An isoleucine sits in a loop of the target, a putative pre-16S rRNA nuclease, offering a hydrophobic foothold at a site rich in charged side chains. The binder is a helical miniprotein of 70 residues. All structures and binding outcomes here are computer predictions, not measurements.

Target sequence: MTSQTLLAFDFGTKRIGAAVGQSITCTANILNTIPAKEGIPNWDTIEALLKEWQPDTVIVGLPLNMDGTENELCRRAKKFGNRIHGRFRVPVEMFDERLTTREAKELAWEEGHKGNYANDPVDSIAARLILESWWRQHPPTP

Starting binder: QRPFTSEERYLLQVAEAALLDYADDLGEILLAARAGPGARRRARAEIRALERHTVRLYTAAMRELRRSRQ

The binder's first helix lays Tyr10, Val14 and Ala17 against that isoleucine, Ile40. Further along, its Asp21, Asp24 and Asp25 face a basic target helix bearing Arg75, Lys79 and Arg83. The binder's second helix meets Lys37 and Glu38 in the target loop. Each mutant is made from the best design so far, called the template.

Adding E64D to the binder should make binding no different. Glu64, on the second helix, forms a salt bridge with target Lys37, whereas the shorter aspartate finds no lasting partner. That bridge appears to contribute little, and the starting design remains the template.

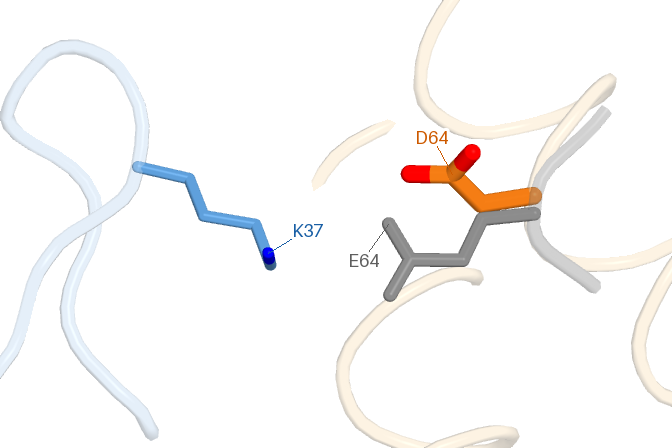
E64D beside target Lys37, with the old side chain gray, the new one orange and the target blue. In every panel, a dashed line is a polar contact in that particular model; the text follows the consensus of the predictions, so the two can differ.

After Q13Y/L57Y, the predicted affinity is lower. Binder Gln13 only grazes the target from Pro41 to Asp44, while binder Leu57 rests against target Glu38. With two bulky tyrosines, the mutant cannot be placed reliably, so neither replacement can be singled out. Both are dropped.

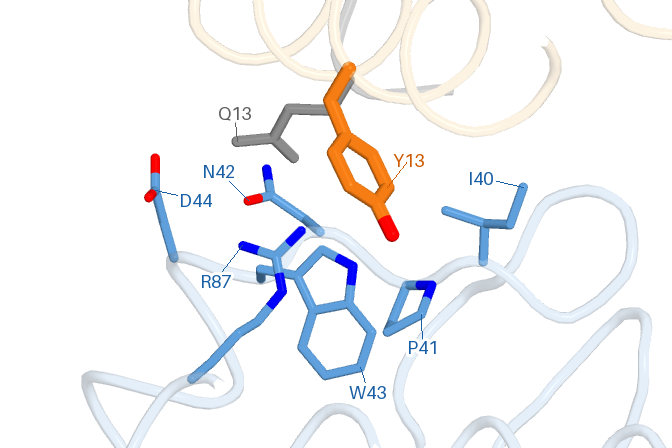
Q13Y laid onto the earlier design's pose, near target Asn42, Trp43, Asp44 and Arg87.

Introducing L11E increases the binder's modelled affinity. Leu11, on the first helix, hardly reaches target Lys37, but glutamate forms a salt bridge with it. The gain probably comes from giving the lysine a complementary charge where a hydrophobic side chain did little. This mutant becomes the template.

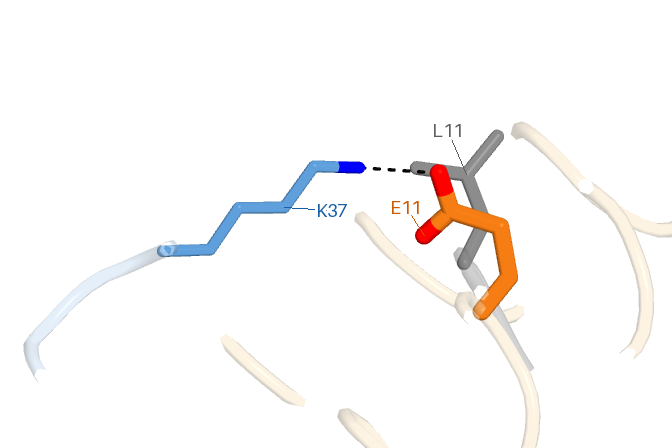
L11E beside target Lys37.

The H53Y change seems to do nothing for predicted binding. On the second helix, His53 lies against target Glu38, while tyrosine only brushes target Glu38 and Arg76. Binder Asp21 gains a salt bridge to target Lys79, but there is no net benefit and the histidine stays.

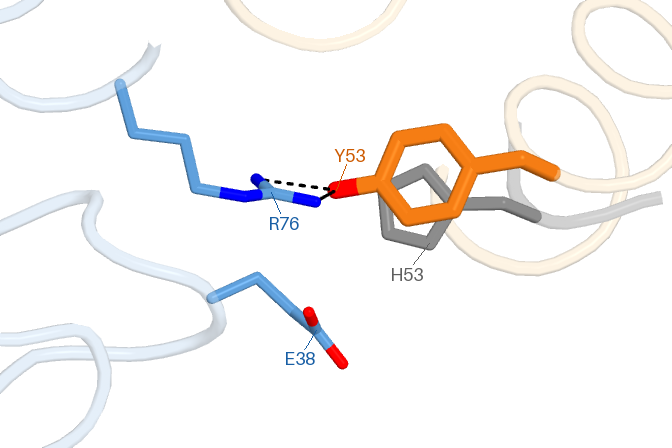
H53Y with target Glu38 and Arg76.

With the template as the baseline, Q13F keeps computed affinity about level. In this template, binder Gln13 lies against target Trp43 and hydrogen-bonds to its backbone. Phenylalanine trades that bond for broader packing against target Asn42, Trp43, Asp44 and Arg87. Binder Ser6 and Arg9 gain contacts nearby, while binder Leu57 leaves target Glu38. The gains and losses may cancel, and the replacement is not kept.

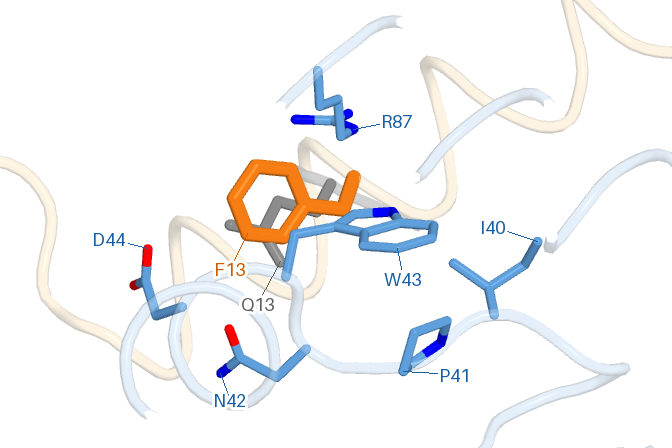
Q13F among target Asn42, Trp43, Asp44 and Arg87.

Following D25E, the target is expected to be bound less well than by the template. Binder Asp25 pairs with target Arg75 and Lys79. Glutamate has the same charge and one more methylene, which suggests that length matters here, although the mutant gives no dependable structure to show why. Aspartate is retained.

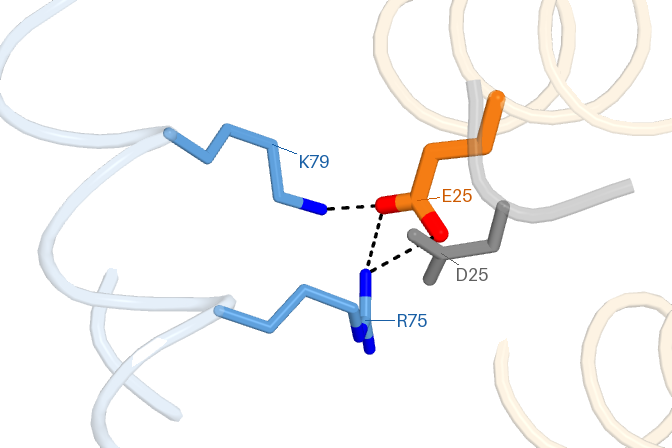
D25E with target Arg75 and Lys79.

Adding Y10R/R56E is predicted to make binding far weaker. Binder Tyr10 covers target Lys37, Ile40, Pro41 and Asn42 and hydrogen-bonds to the loop backbone, while binder Arg56 pairs with target Glu38. The mutant's position is uncertain. Losing the ring could be responsible, as could putting an acid opposite Glu38, and neither replacement is carried forward.

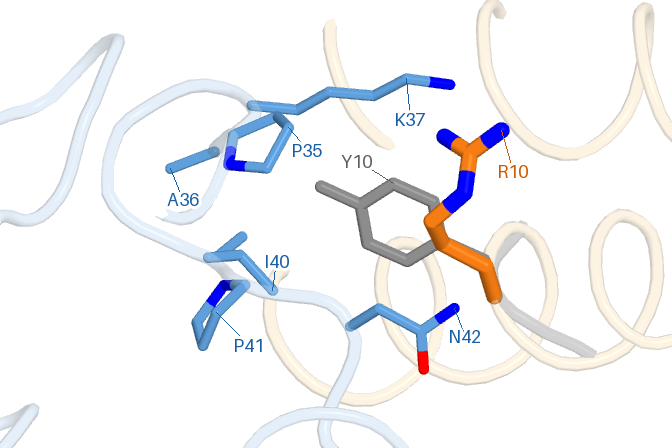
Y10R laid onto the earlier design's pose, by target Lys37, Ile40, Pro41 and Asn42.

After Y10W, the computed affinity is higher. Tryptophan keeps the tyrosine's packing against target Lys37, Pro41 and Asn42 and extends to Pro35 and Ala36. Hydrogen bonds to the target backbone shift from Lys37 and Ile40 to Ile40 and Pro41. The larger ring plausibly fits the loop more fully. Binder Ser6 also gains hydrogen bonds to target Asn42 and Asp44, though binder Asp24 loses its bridge to target Arg83. Trp10 joins the template.

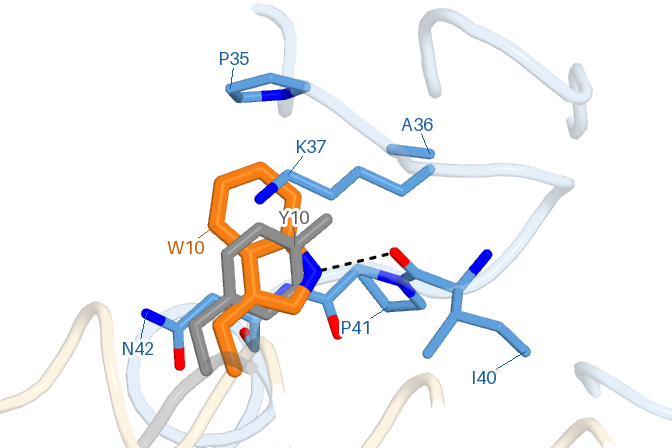
Y10W with target Pro35, Ala36, Lys37, Ile40, Pro41 and Asn42.

Introducing D21N/D24E into the first helix increases predicted affinity. Asn21 gives up the aspartate's salt bridges to target Lys79 and Arg83, but still leans on the lysine and now hydrogen-bonds to the arginine. Glu24 bridges to both, where Asp24 scarcely met Lys79. The longer acid seems to take over the charge pairing, though the two effects cannot be separated. Both replacements are carried forward.

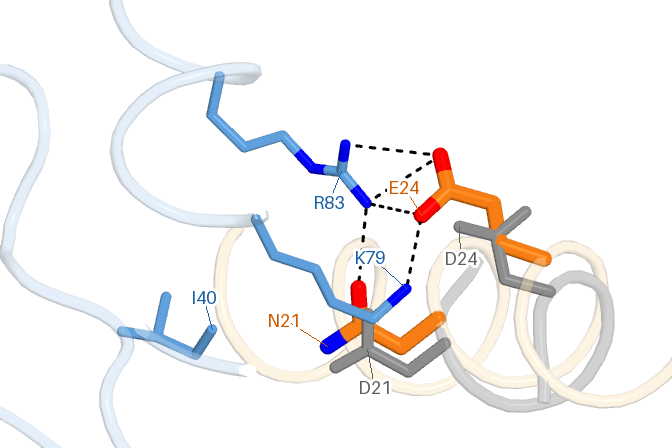
D21N/D24E with target Ile40, Lys79 and Arg83.

The Q13N/E24N change seems to hurt modelled binding badly. Binder Asn13 loses the glutamine's hydrogen bond to target Trp43, and binder Asn24 makes no stable contact in place of the bridges to target Lys79 and Arg83. Binder Asn21 also stops packing against Lys79, and binder Arg56 parts from target Glu38. Shorter reach and lost charge may both contribute. The template is unchanged.

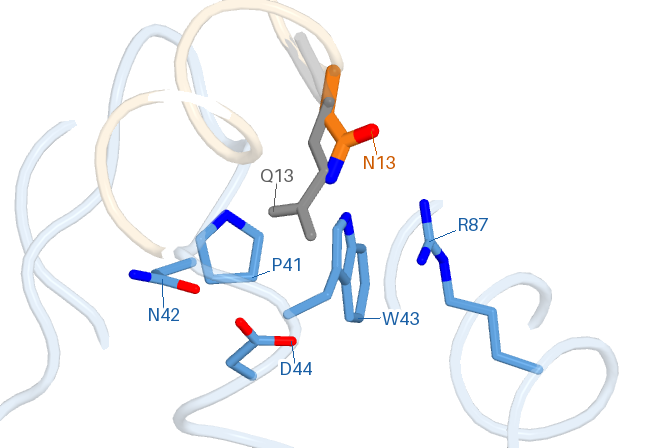
Q13N near target Asn42, Trp43, Asp44 and Arg87.

Relative to the template, L57M raises the expected affinity. Leucine and methionine both sit against target Glu38 from the second helix, so the contacts do not explain the gain. The flexible, unbranched methionine may simply settle there more easily. It is kept.

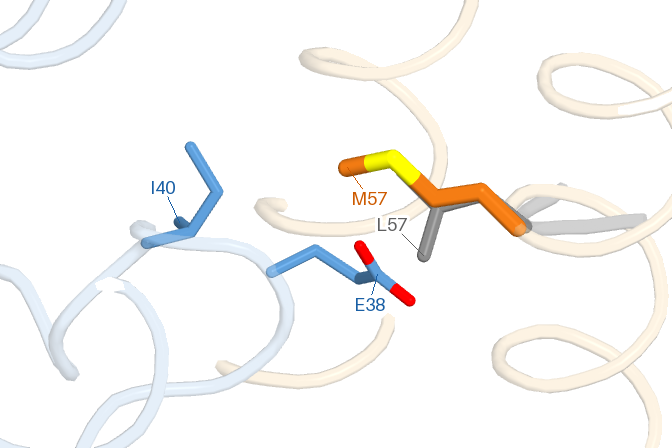
L57M with target Glu38 and Ile40.

Following W10Q, the target is predicted to be bound far worse than by the template. Binder Trp10 spreads over the target loop and bonds to its backbone, and with glutamine no convincing complex emerges. An amide can still form hydrogen bonds, so the missing aromatic surface is a likely cause. Tryptophan stays.

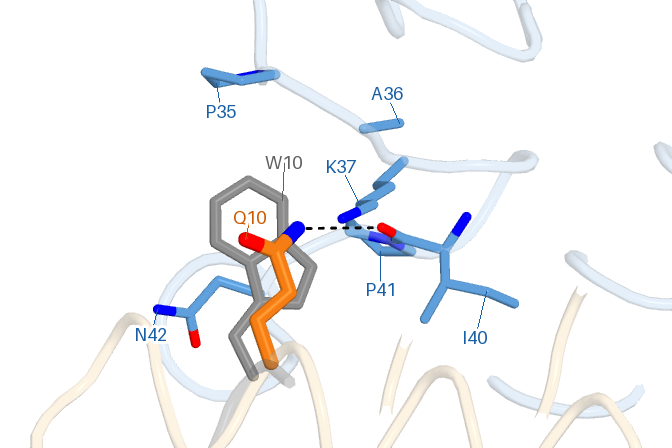
W10Q at the target loop, including Pro35, Lys37, Ile40 and Pro41.

Adding D25Q should make binding much weaker, according to the prediction. Binder Asp25 bridges to target Arg75 and Lys79 despite lying near the like-charged target Glu72, whereas glutamine only skims Arg75. Binder Asn21 and Glu24 both lose their bonds to target Arg83, and Asn21 swaps packing against Lys79 for a hydrogen bond. The short acid appears to steady this whole stretch of helix, and it is retained.

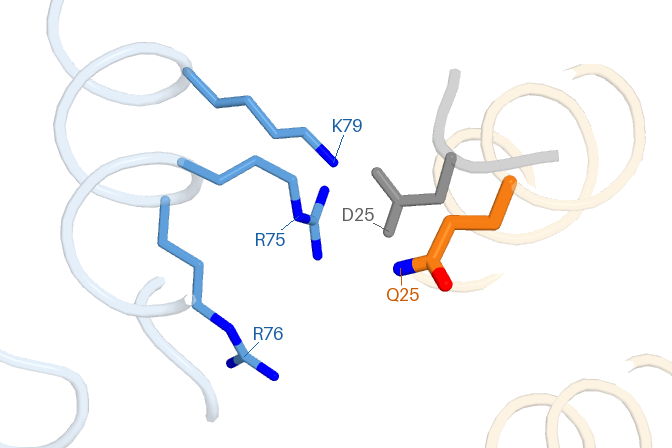
D25Q with target Arg75, Arg76 and Lys79.

After A17W/D25E, the modelled affinity is far lower. Binder Trp17 keeps the alanine's contact with target Ile40 and adds target Arg76, while binder Glu25 still bridges to target Arg75 and Lys79. Binder Glu16 gains a bridge to target Arg83, but binder Asn21 and Glu24 lose their bonds to it, and Asn21 again trades packing against Lys79 for a hydrogen bond. Either larger side chain may disturb this network. Both are discarded.

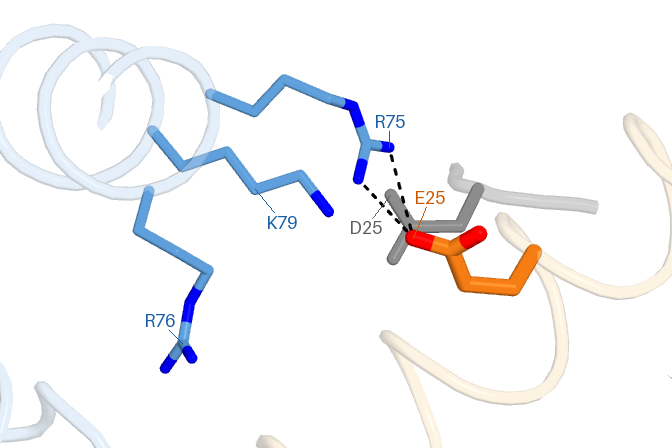
D25E with target Arg75, Arg76 and Lys79.

Introducing W10T/D25E sharply decreases computed affinity. Small, branched threonine replaces the ring that covers the target loop, and glutamate lengthens the acid paired with target Arg75 and Lys79. No reliable binding geometry results. The loss fits earlier results at both positions but cannot be divided between them, and the template stands.

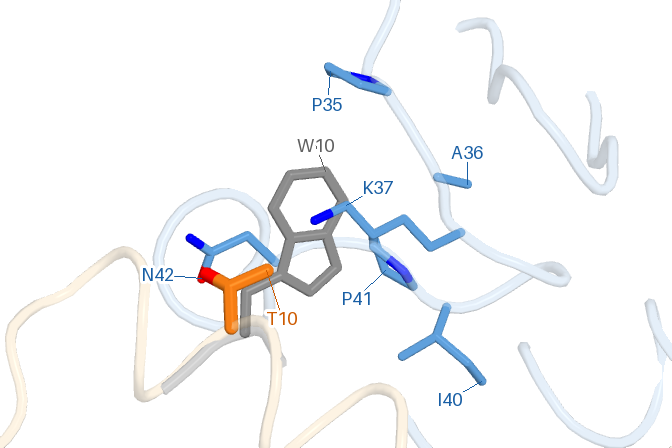
W10T laid onto the earlier design's pose, by target Pro35, Lys37, Ile40 and Pro41.

The N21Q change seems to hurt predicted binding severely. Binder Asn21 rests against target Lys79 and hydrogen-bonds to target Arg83, while glutamine makes only glancing contact with target Ile40 and Lys79. The amide is the same, so the extra methylene probably puts it out of position. Asparagine stays.

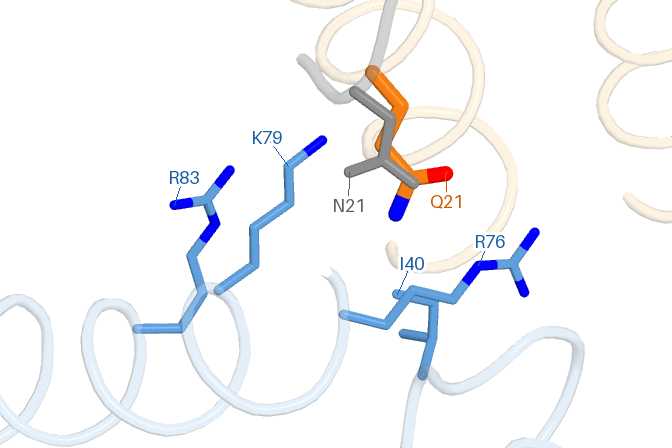
N21Q with target Ile40, Arg76, Lys79 and Arg83.

The best design overall carries Y10W/L11E/D21N/D24E/L57M and is predicted to bind far better than the starting binder, with a confidently modelled interface.

Final binder: QRPFTSEERWELQVAEAALLNYAEDLGEILLAARAGPGARRRARAEIRALERHTVRMYTAAMRELRRSRQ

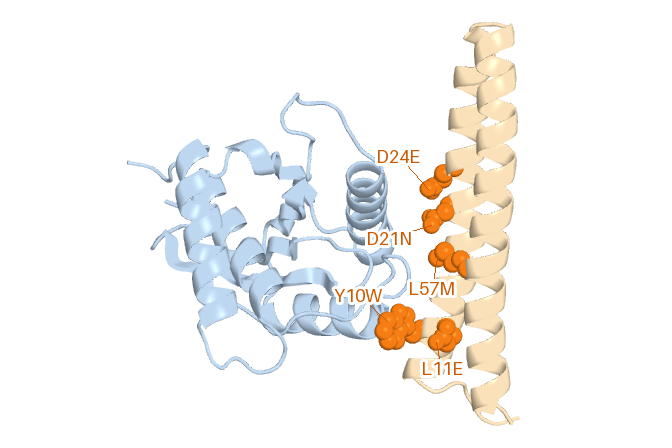
The whole final complex, with the target pale blue, the binder pale orange and side chains that differ from the start as orange spheres.

The predictions favor a binder whose first helix spans both the target loop and the basic helix. At the loop, they favor a large aromatic at binder position 10, with tryptophan ahead of tyrosine, and a glutamate at 11 to pair with target Lys37. Binder Val14 and Ala17 cover target Ile40, and position 13 accepts glutamine or phenylalanine against target Trp43. On the second helix, methionine is preferred to leucine at 57, while the replacements tried at 53 and 64 matter little.

Opposite target Arg75, Lys79 and Arg83, side-chain length appears to count alongside charge: the favored binder set is a short amide at 21, a long acid at 24 and a short acid at 25. The predictions argue against removing the ring at 10, lengthening the side chain at 21, or exchanging Asp25 for glutamate or glutamine. They also disfavor Q13Y/L57Y, Q13N/E24N and A17W/D25E, though only as pairs.